The binder covers a stretch of the bacterial growth inhibitor PemK that spans several strands, the helices beside them and some neighboring loops. The surface mixes hydrophobic side chains with polar and charged ones.

The target sequence: MPLPEPEVGLVISYAYLWRHEAEAGQEEGVKNRPCVIILSIQDQDGIKTVTVAPVTHTPPQDPETALEIPPRVKNHLGLDMERSWIVLNDLNVFAWPGFDLRPVPGAQGRYDYGFLPPALFSRAVKQLLTLRQKKRTKIQVRDQE

The starting design, a 68-residue minibinder with three helices: GREELKELLKKFFAGQIKGQREVAKLFPDEEALSEDEVLNLNAETFLSQFIEDGLEEGEEIVSIIKNQ

A model of the two together, with the target as the first chain:
Amino acid sequence: MPLPEPEVGLVISYAYLWRHEAEAGQEEGVKNRPCVIILSIQDQDGIKTVTVAPVTHTPPQDPETALEIPPRVKNHLGLDMERSWIVLNDLNVFAWPGFDLRPVPGAQGRYDYGFLPPALFSRAVKQLLTLRQKKRTKIQVRDQE
Amino acid sequence: GREELKELLKKFFAGQIKGQREVAKLFPDEEALSEDEVLNLNAETFLSQFIEDGLEEGEEIVSIIKNQ
């Protein structure tokens, strides 16, 4: 199966690296998780740089920092039915497809879960912009030399 | 200016919402932002994250868009 085109709103399976893990000296994420592509930018050499926000089952301490995924959307994406949040204050940036793209568990040769519906994606982006304006976002650039 | 760049970015991102258009058909009950509002938010995200924060990738993409 070919890799998907990295369009905004695509949910991929990715070995996400949290800021706190990076600060502890880790170079790889502890586990794979669904991540939402927030931005996808292609340069003139055809290299695509993507920014992703991770999905977690950990409820946010501050509700401003994450957006819950509704059950209908979780079912559409084939995610489990535990409560899940898109975390918007901790992001990874990498050159597509990078070294940390992983197959979706149980789905041979597939690397994405599908797309967020536009309404949920737009709410995530709006909430992310608010956090950036307050300087409450952290970005890890992955796969650098 | 910023508003001119924002309009260029909206045209650039218009080619990247095909997947979301298809998914929108599966959620017809949801009130969604118009395509223009979605494109505006994507352009604002790019401006905020890559240009206003000074990331080099953003400046490269802006150059590509302006040279079209």
């Amino acid at each position: 199966m070919p890799l998907p085109e990295p369009e905004v709103g695509l949910v991929i399976s990715y070995a996400y690296l949290w800021r706190h893990e990076a600060e502890a000296g880790q170079e790889e994420g502890v586990k794979n998780r669904p991540c939402v592509i927030i931005l996808s930018i292609q340069d003139q050499d055809g290299i695509k740089t993507v920014t992703v926000a991770p999905v977690t089952h950990t409820p946010p301490q501050d509700p401003e920092t994450a957006l819950e995924i509704p059950p209908r959307v979780k079912n559409h994406l084939g995610l489990d039915m535990e409560r899940s949040w898109i975390v918007l204050n901790d992001l990874n940036v990498f050159a597509w497809p990078g070294f940390d793209l992983r197959p979706v568990p149980g789905a041979q040769g597939r690397y994405d879960y599908g797309f967020l519906p536009p309404a949920l994606f737009s709410r995530a982006v709006k909430q992310l912009l608010t956090l950036r304006q307050k300087k409450r976002t952290k970005i890890q650039v992955r796969d650098q030399e | 200016g910023r508003e001119e760049l924002k309009e260029l970015l909206k045209k650039f991102f218009a080619g990247q919402i095909k997947g979301q258009r298809e998914v929108a058909k599966l959620f017809p009950d949801e009130e969604a932002l118009s395509e223009d509002e979605v494109l505006n938010l994507n352009a604002e995200t790019f401006l905020s994250q890559f240009i206003e924060d000074g990331l080099e990738e953003g400046e490269e993409i802006v150059s590509i868009i302006k040279n079209q």

All structures here are computed, and every statement about binding is a prediction from a modeled interface, with nothing measured. Each candidate is built from the best design so far and compared with it. Swap positions always refer to the binder.

## Candidate 1: position 27

The predicted verdict on F to V at position 27 is reduced binding. From the loop after helix 1, the phenylalanine rests against target R72, V73, H76 and P117. Valine is probably too short to span that patch, although the variant has no reliable modeled placement to confirm this. F27 stays.

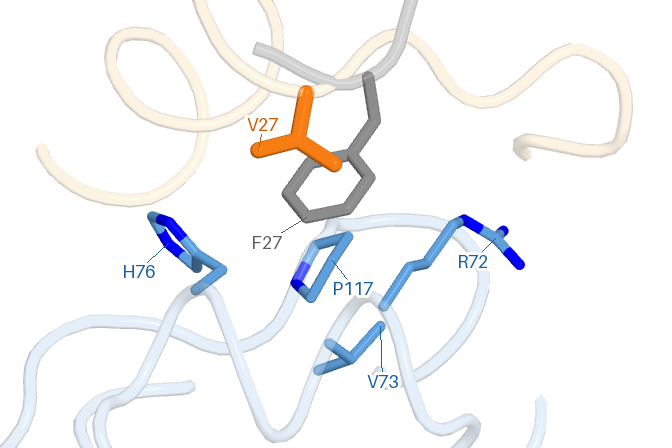
F to V at position 27, with the old side chain in gray, the new one in orange and target R72, V73, H76 and P117 in blue. Each close-up shows one of several predicted models, with close polar atoms joined by dashes; the text goes by what most predictions agree on, which may be fewer bonds.

## Candidate 2: positions 19 and 46

Here G to L at position 19 and F to Y at position 46 are evaluated together, and the result is a predicted looser binder. G19 in helix 1 hydrogen bonds through its backbone to target E7, while F46 in helix 2 lies against target I41. Added bulk at 19 or a hydroxyl beside a hydrophobic side chain could be responsible, but the new complex is too uncertain to say. Neither swap is kept.

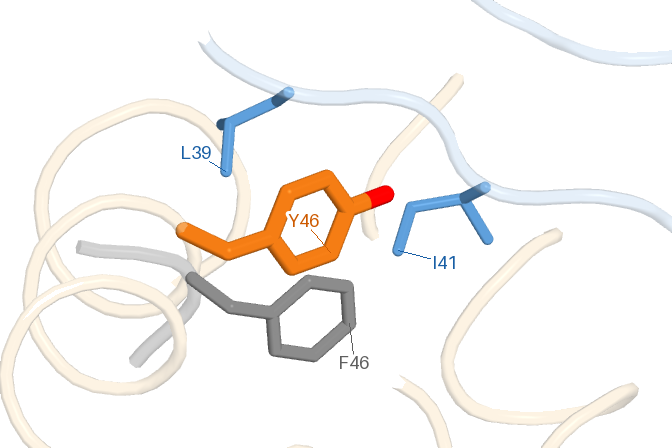
F to Y at position 46, near target L39 and I41.

## Candidate 3: position 41

The model suggests that L to T at position 41 loosens binding. This helix 2 leucine leans on S122 and K126 in a target helix. Threonine is shorter, more polar and less comfortable in a helix, any of which might matter, though its own contacts cannot be reliably assigned. Leucine stays.

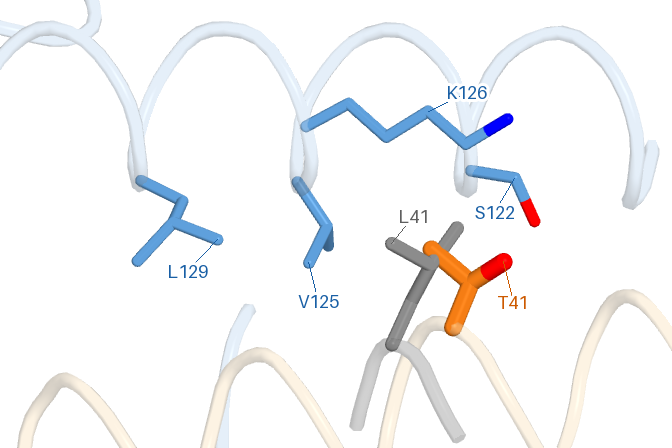
L to T at position 41, facing target S122, V125, K126 and L129.

## Candidate 4: position 64

In this model, I to Y at position 64 appears to leave the binder better at binding PemK. The isoleucine in helix 3 meets target D43 and Q44, and tyrosine keeps both while also reaching Q42. A long ring with a polar tip plausibly suits this polar edge better than a purely aliphatic group does. This becomes the best design so far.

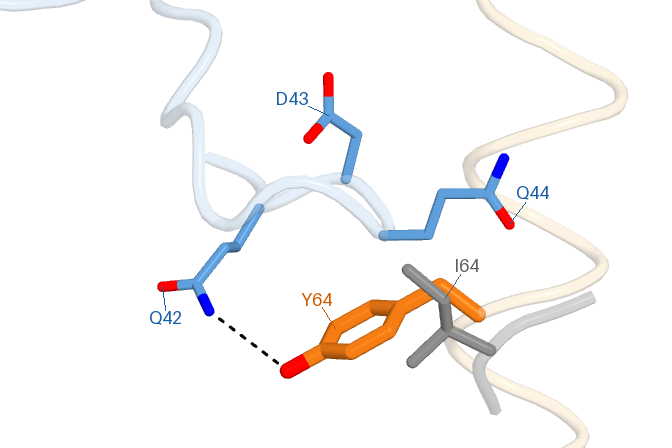
I to Y at position 64, beside target Q42, D43 and Q44.

## Candidate 5: position 41

For L to Y at position 41, the computed verdict is essentially unchanged binding. Leucine now contacts target S122, V125 and K126, and tyrosine trades S122 for L129, farther along that helix. Elsewhere, gains such as binder V38 meeting target F121 may offset losses such as binder F46 and F50 leaving target L39. Given the threonine result, the position seems to want a large, mostly hydrophobic side chain. L41 is retained.

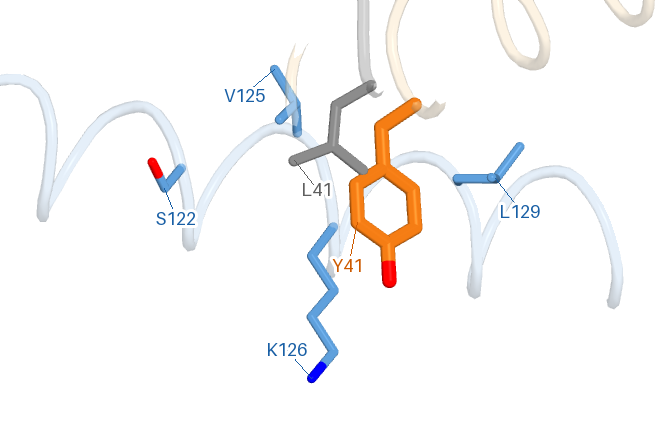
L to Y at position 41, against target S122, V125, K126 and L129.

## Candidate 6: position 49

The swap under evaluation is Q to D at position 49, and it gives a far looser binder in the prediction. The helix 2 glutamine hydrogen bonds to target T51 and touches I139. The model cannot place the variant with confidence. One possibility is that the shorter aspartate holds a charge against a largely hydrophobic surface, where shedding water is costly. The swap is dropped.

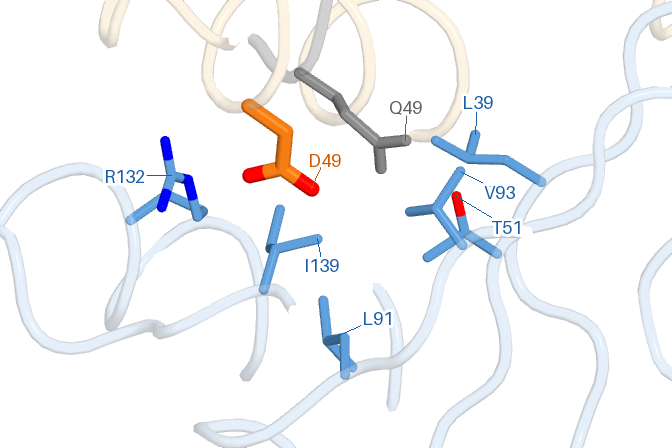
Q to D at position 49, among target L39, T51, L91, V93, R132 and I139.

## Candidate 7: position 12

The modeled complex suggests that F to Y at position 12 tightens binding by a large margin. Either ring, projecting from helix 1, sits against target I41. Tyrosine also contacts target Q42 and hydrogen bonds to its backbone. Satisfying an exposed backbone group while preserving the packing is a plausible source of the gain in this design, though that need not make the bond essential. Y12 is carried forward with Y64.

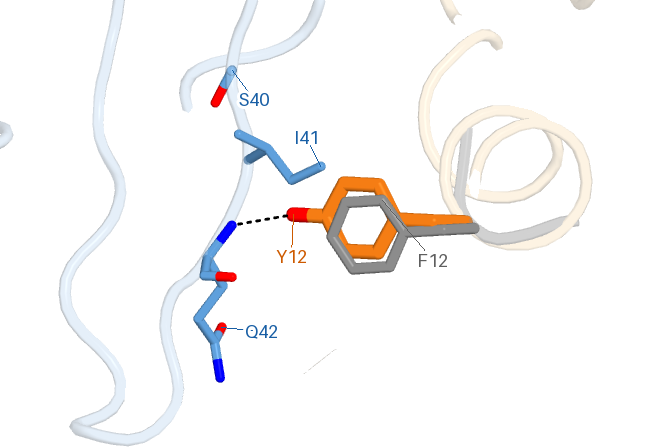
F to Y at position 12, alongside target S40, I41 and Q42.

## Candidate 8: position 56

As modeled, E to N at position 56 appears to make the binder worse at binding. The helix 3 glutamate only grazes target Q144, and asparagine finds no lasting partner. Binder Y12 also loses its packing against target Q42, but these small changes do not clearly explain the result. E56 stays.

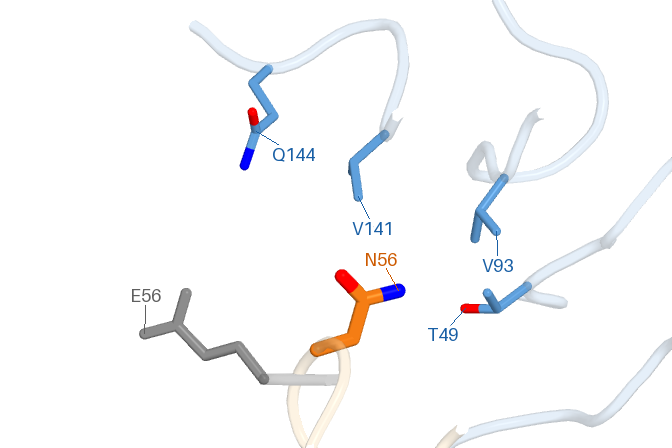
E to N at position 56, with target T49, V93, V141 and Q144.

## Candidate 9: position 48

The verdict on S to W at position 48 is reduced predicted binding. This helix 2 serine hydrogen bonds to target R132 through both side chain and backbone. Tryptophan spreads across target L91, L128, R132, T137 and I139 but makes neither bond. The broader contact apparently fails to repay the loss of a specific polar fit, so serine remains.

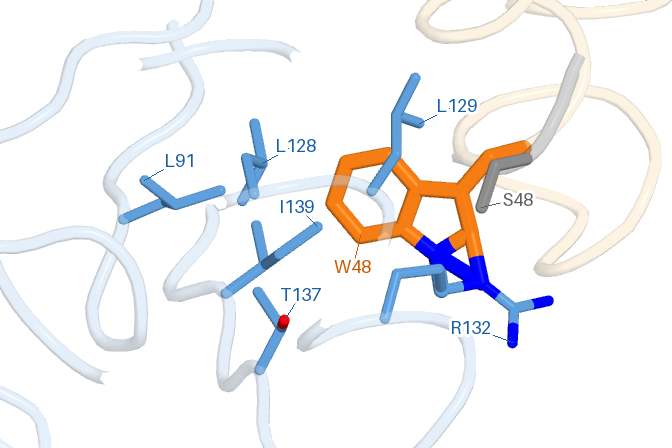
S to W at position 48, among target L91, L128, R132, T137 and I139.

## Candidate 10: positions 27 and 61

This candidate pairs F to S at position 27 with I to R at position 61, and it is predicted to be a far looser binder. Serine removes the loop's ring from target R72, V73, H76 and P117. Arginine puts a long, charged group where the helix 3 isoleucine meets target I41 and D43. Both could disrupt packing, but no dependable complex emerges and the blame cannot be divided. Neither is kept.

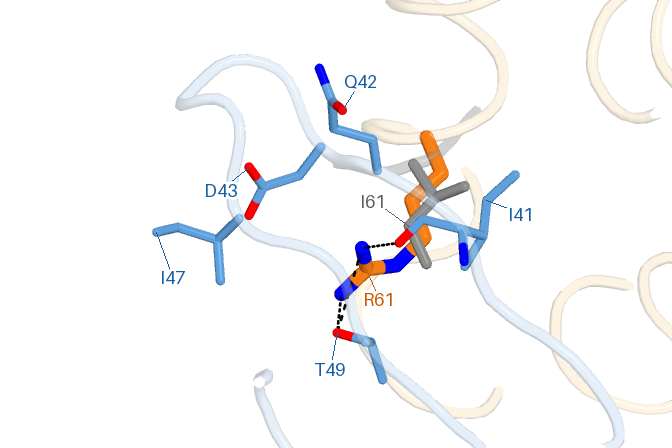
I to R at position 61, near target I41, Q42 and D43.

## Candidate 11: positions 61 and 64

The modeled complex suggests that I to L at position 61 plus Y to E at position 64 loosens binding. Leucine keeps target I41 but loses D43, while glutamate keeps target Q44 but loses Q42 and D43. Helix 3 thus covers less of this edge and brings another negative charge near an acidic residue. Gains elsewhere, including a salt bridge from binder D29 to target R72, seem insufficient. The swaps' separate effects are unknown, and both are dropped.

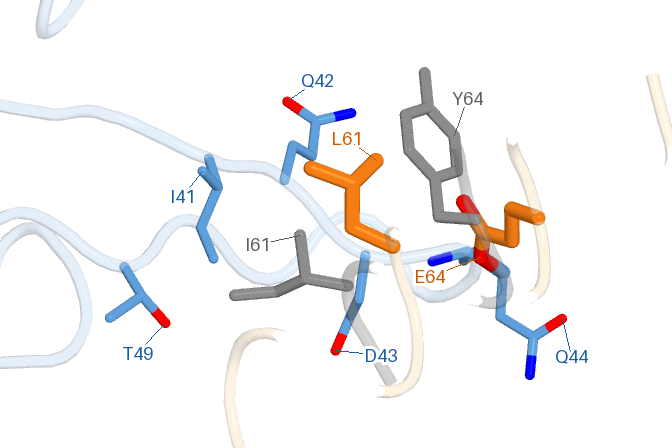
I to L at position 61 and Y to E at position 64, beside target I41, Q42, D43 and Q44.

## Candidate 12: position 42

In this model, N to L at position 42 appears to leave the binder better at holding its target. The helix 2 asparagine only skims target V8, L39 and F121, whereas leucine settles against V8, F121 and V125. Matching a hydrophobic patch with a hydrophobic side chain likely helps, even though binder L41 loses some contact. Binder Q20 also gains a hydrogen bond to the backbone of target L116. L42 joins the best design so far.

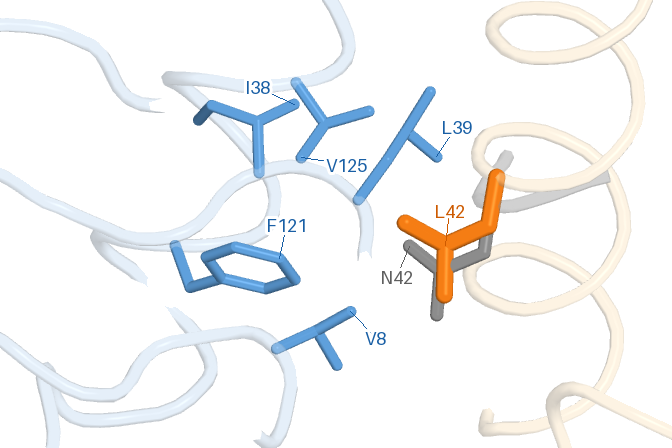
N to L at position 42, facing target V8, L39, F121 and V125.

## Candidate 13: positions 53 and 55

The computed verdict on D to V at position 53 with L to A at position 55 is reduced binding. D53 in helix 2 forms a salt bridge with target R132, and L55 in the following loop brushes target V93 and V141. Neither replacement stays in contact with PemK. The lost salt bridge is the natural suspect, but it is not tested alone. Both original residues stay.

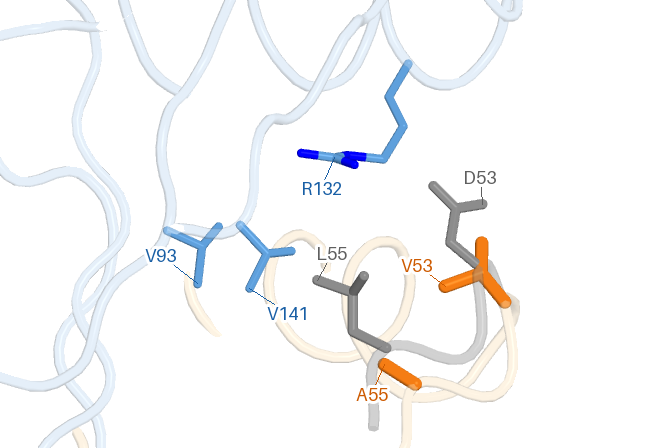
D to V at position 53 and L to A at position 55, near target V93, R132 and V141.

## Candidate 14: positions 45 and 49

Under evaluation are T to I at position 45 and Q to I at position 49, which together give a predicted tighter binder. Both lie in helix 2. Where threonine meets only target L39, I45 reaches I38, L39, V125, L128 and L129. Binder I49 stays against target R132 and I139 but gives up the hydrogen bond to T51.

Fuller hydrophobic packing probably explains the gain, though neither swap can take sole credit. Since the T51 bond is dispensable here, aspartate's earlier result may owe more to its charge. Both swaps are carried forward.

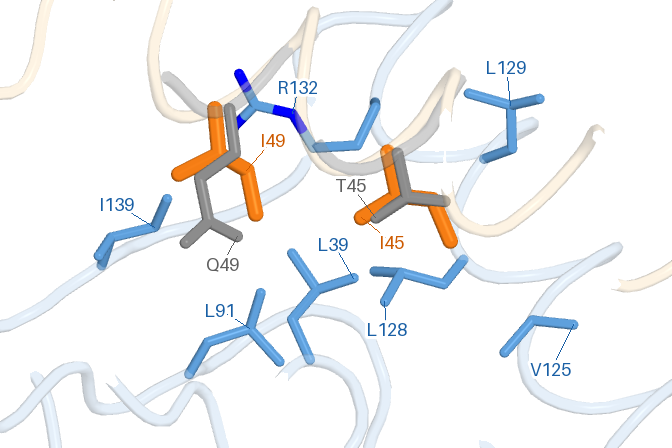
T to I at position 45 and Q to I at position 49, with target L39, V125, L128, L129, R132 and I139.

## Candidate 15: position 63

The model suggests that S to E at position 63 does not appreciably change binding. The helix 3 serine rests against target Q44, which glutamate touches only faintly. That contact seems to contribute little, and S63 stays.

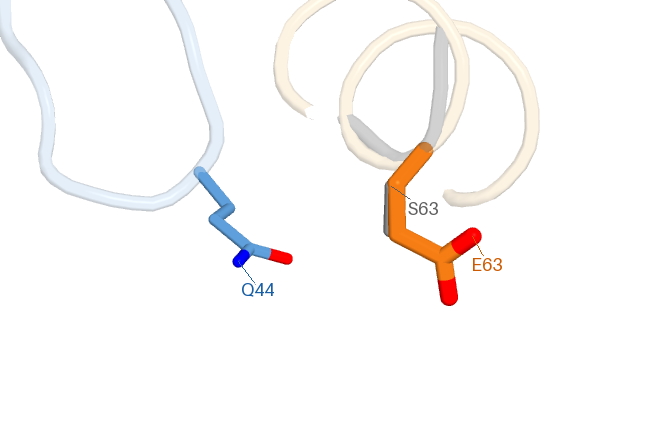
S to E at position 63, next to target Q44.

## Candidate 16: position 12

As modeled, Y to V at position 12 appears to leave the binder no better or worse at binding. Valine keeps target I41 but loses the packing and hydrogen bond at Q42, and binder F13 slips off target I41. The contacts do not explain why this costs so little after tyrosine's large gain over phenylalanine. Perhaps the intervening helix 2 swaps make the design less dependent on this spot. Y12 is retained.

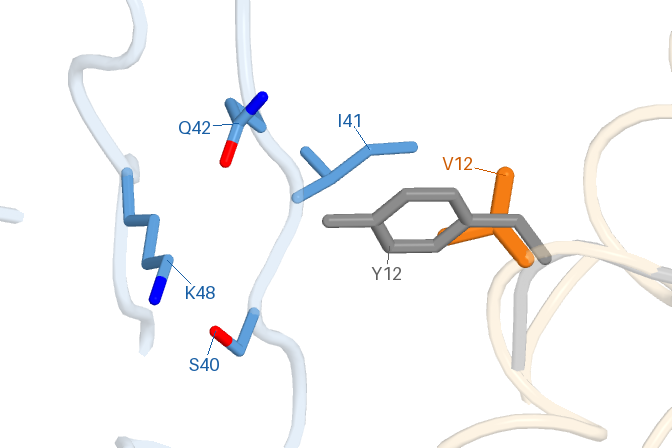
Y to V at position 12, alongside target S40, I41, Q42 and K48.

## The best design and what PemK wants

The best design overall is candidate 14: GREELKELLKKYFAGQIKGQREVAKLFPDEEALSEDEVLNLLAEIFLSIFIEDGLEEGEEIVSYIKNQ

It differs from the start by Y12, L42, I45, I49 and Y64. It is predicted to bind far better, and its interface is modeled with confidence.

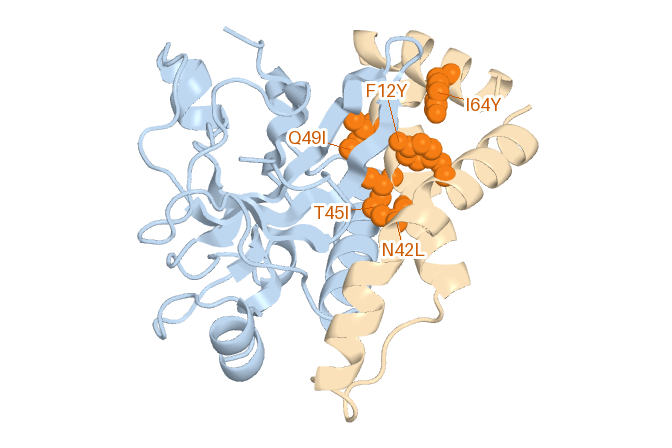
The whole final complex, with PemK in pale blue, the binder in pale orange and the side chains that differ from the start as orange spheres.

The predictions favor a hydrophobic face on binder helix 2. L42 and I45 cover the patch around target V8, L39, F121 and V125, and I49 extends that face toward target I139. Position 41 accepts either leucine or tyrosine. Next to this face, the favored arrangement is polar, with binder S48 and D53 holding target R132 through hydrogen bonds and a salt bridge.

On the flanks, the predictions favor aromatic rings: binder F27 against target R72, V73, H76 and P117, and binder Y64 along target Q42 to Q44, with binder I61 nearby on target I41. Tyrosine is preferred to phenylalanine at position 12, although valine does about as well as tyrosine in the final design.

The models argue against small side chains at 27, threonine at 41, tryptophan at 48, aspartate at 49 and asparagine at 56. Paired swaps also suggest caution about changing G19 and F46, removing D53 and L55, or putting charges at 61 and 64.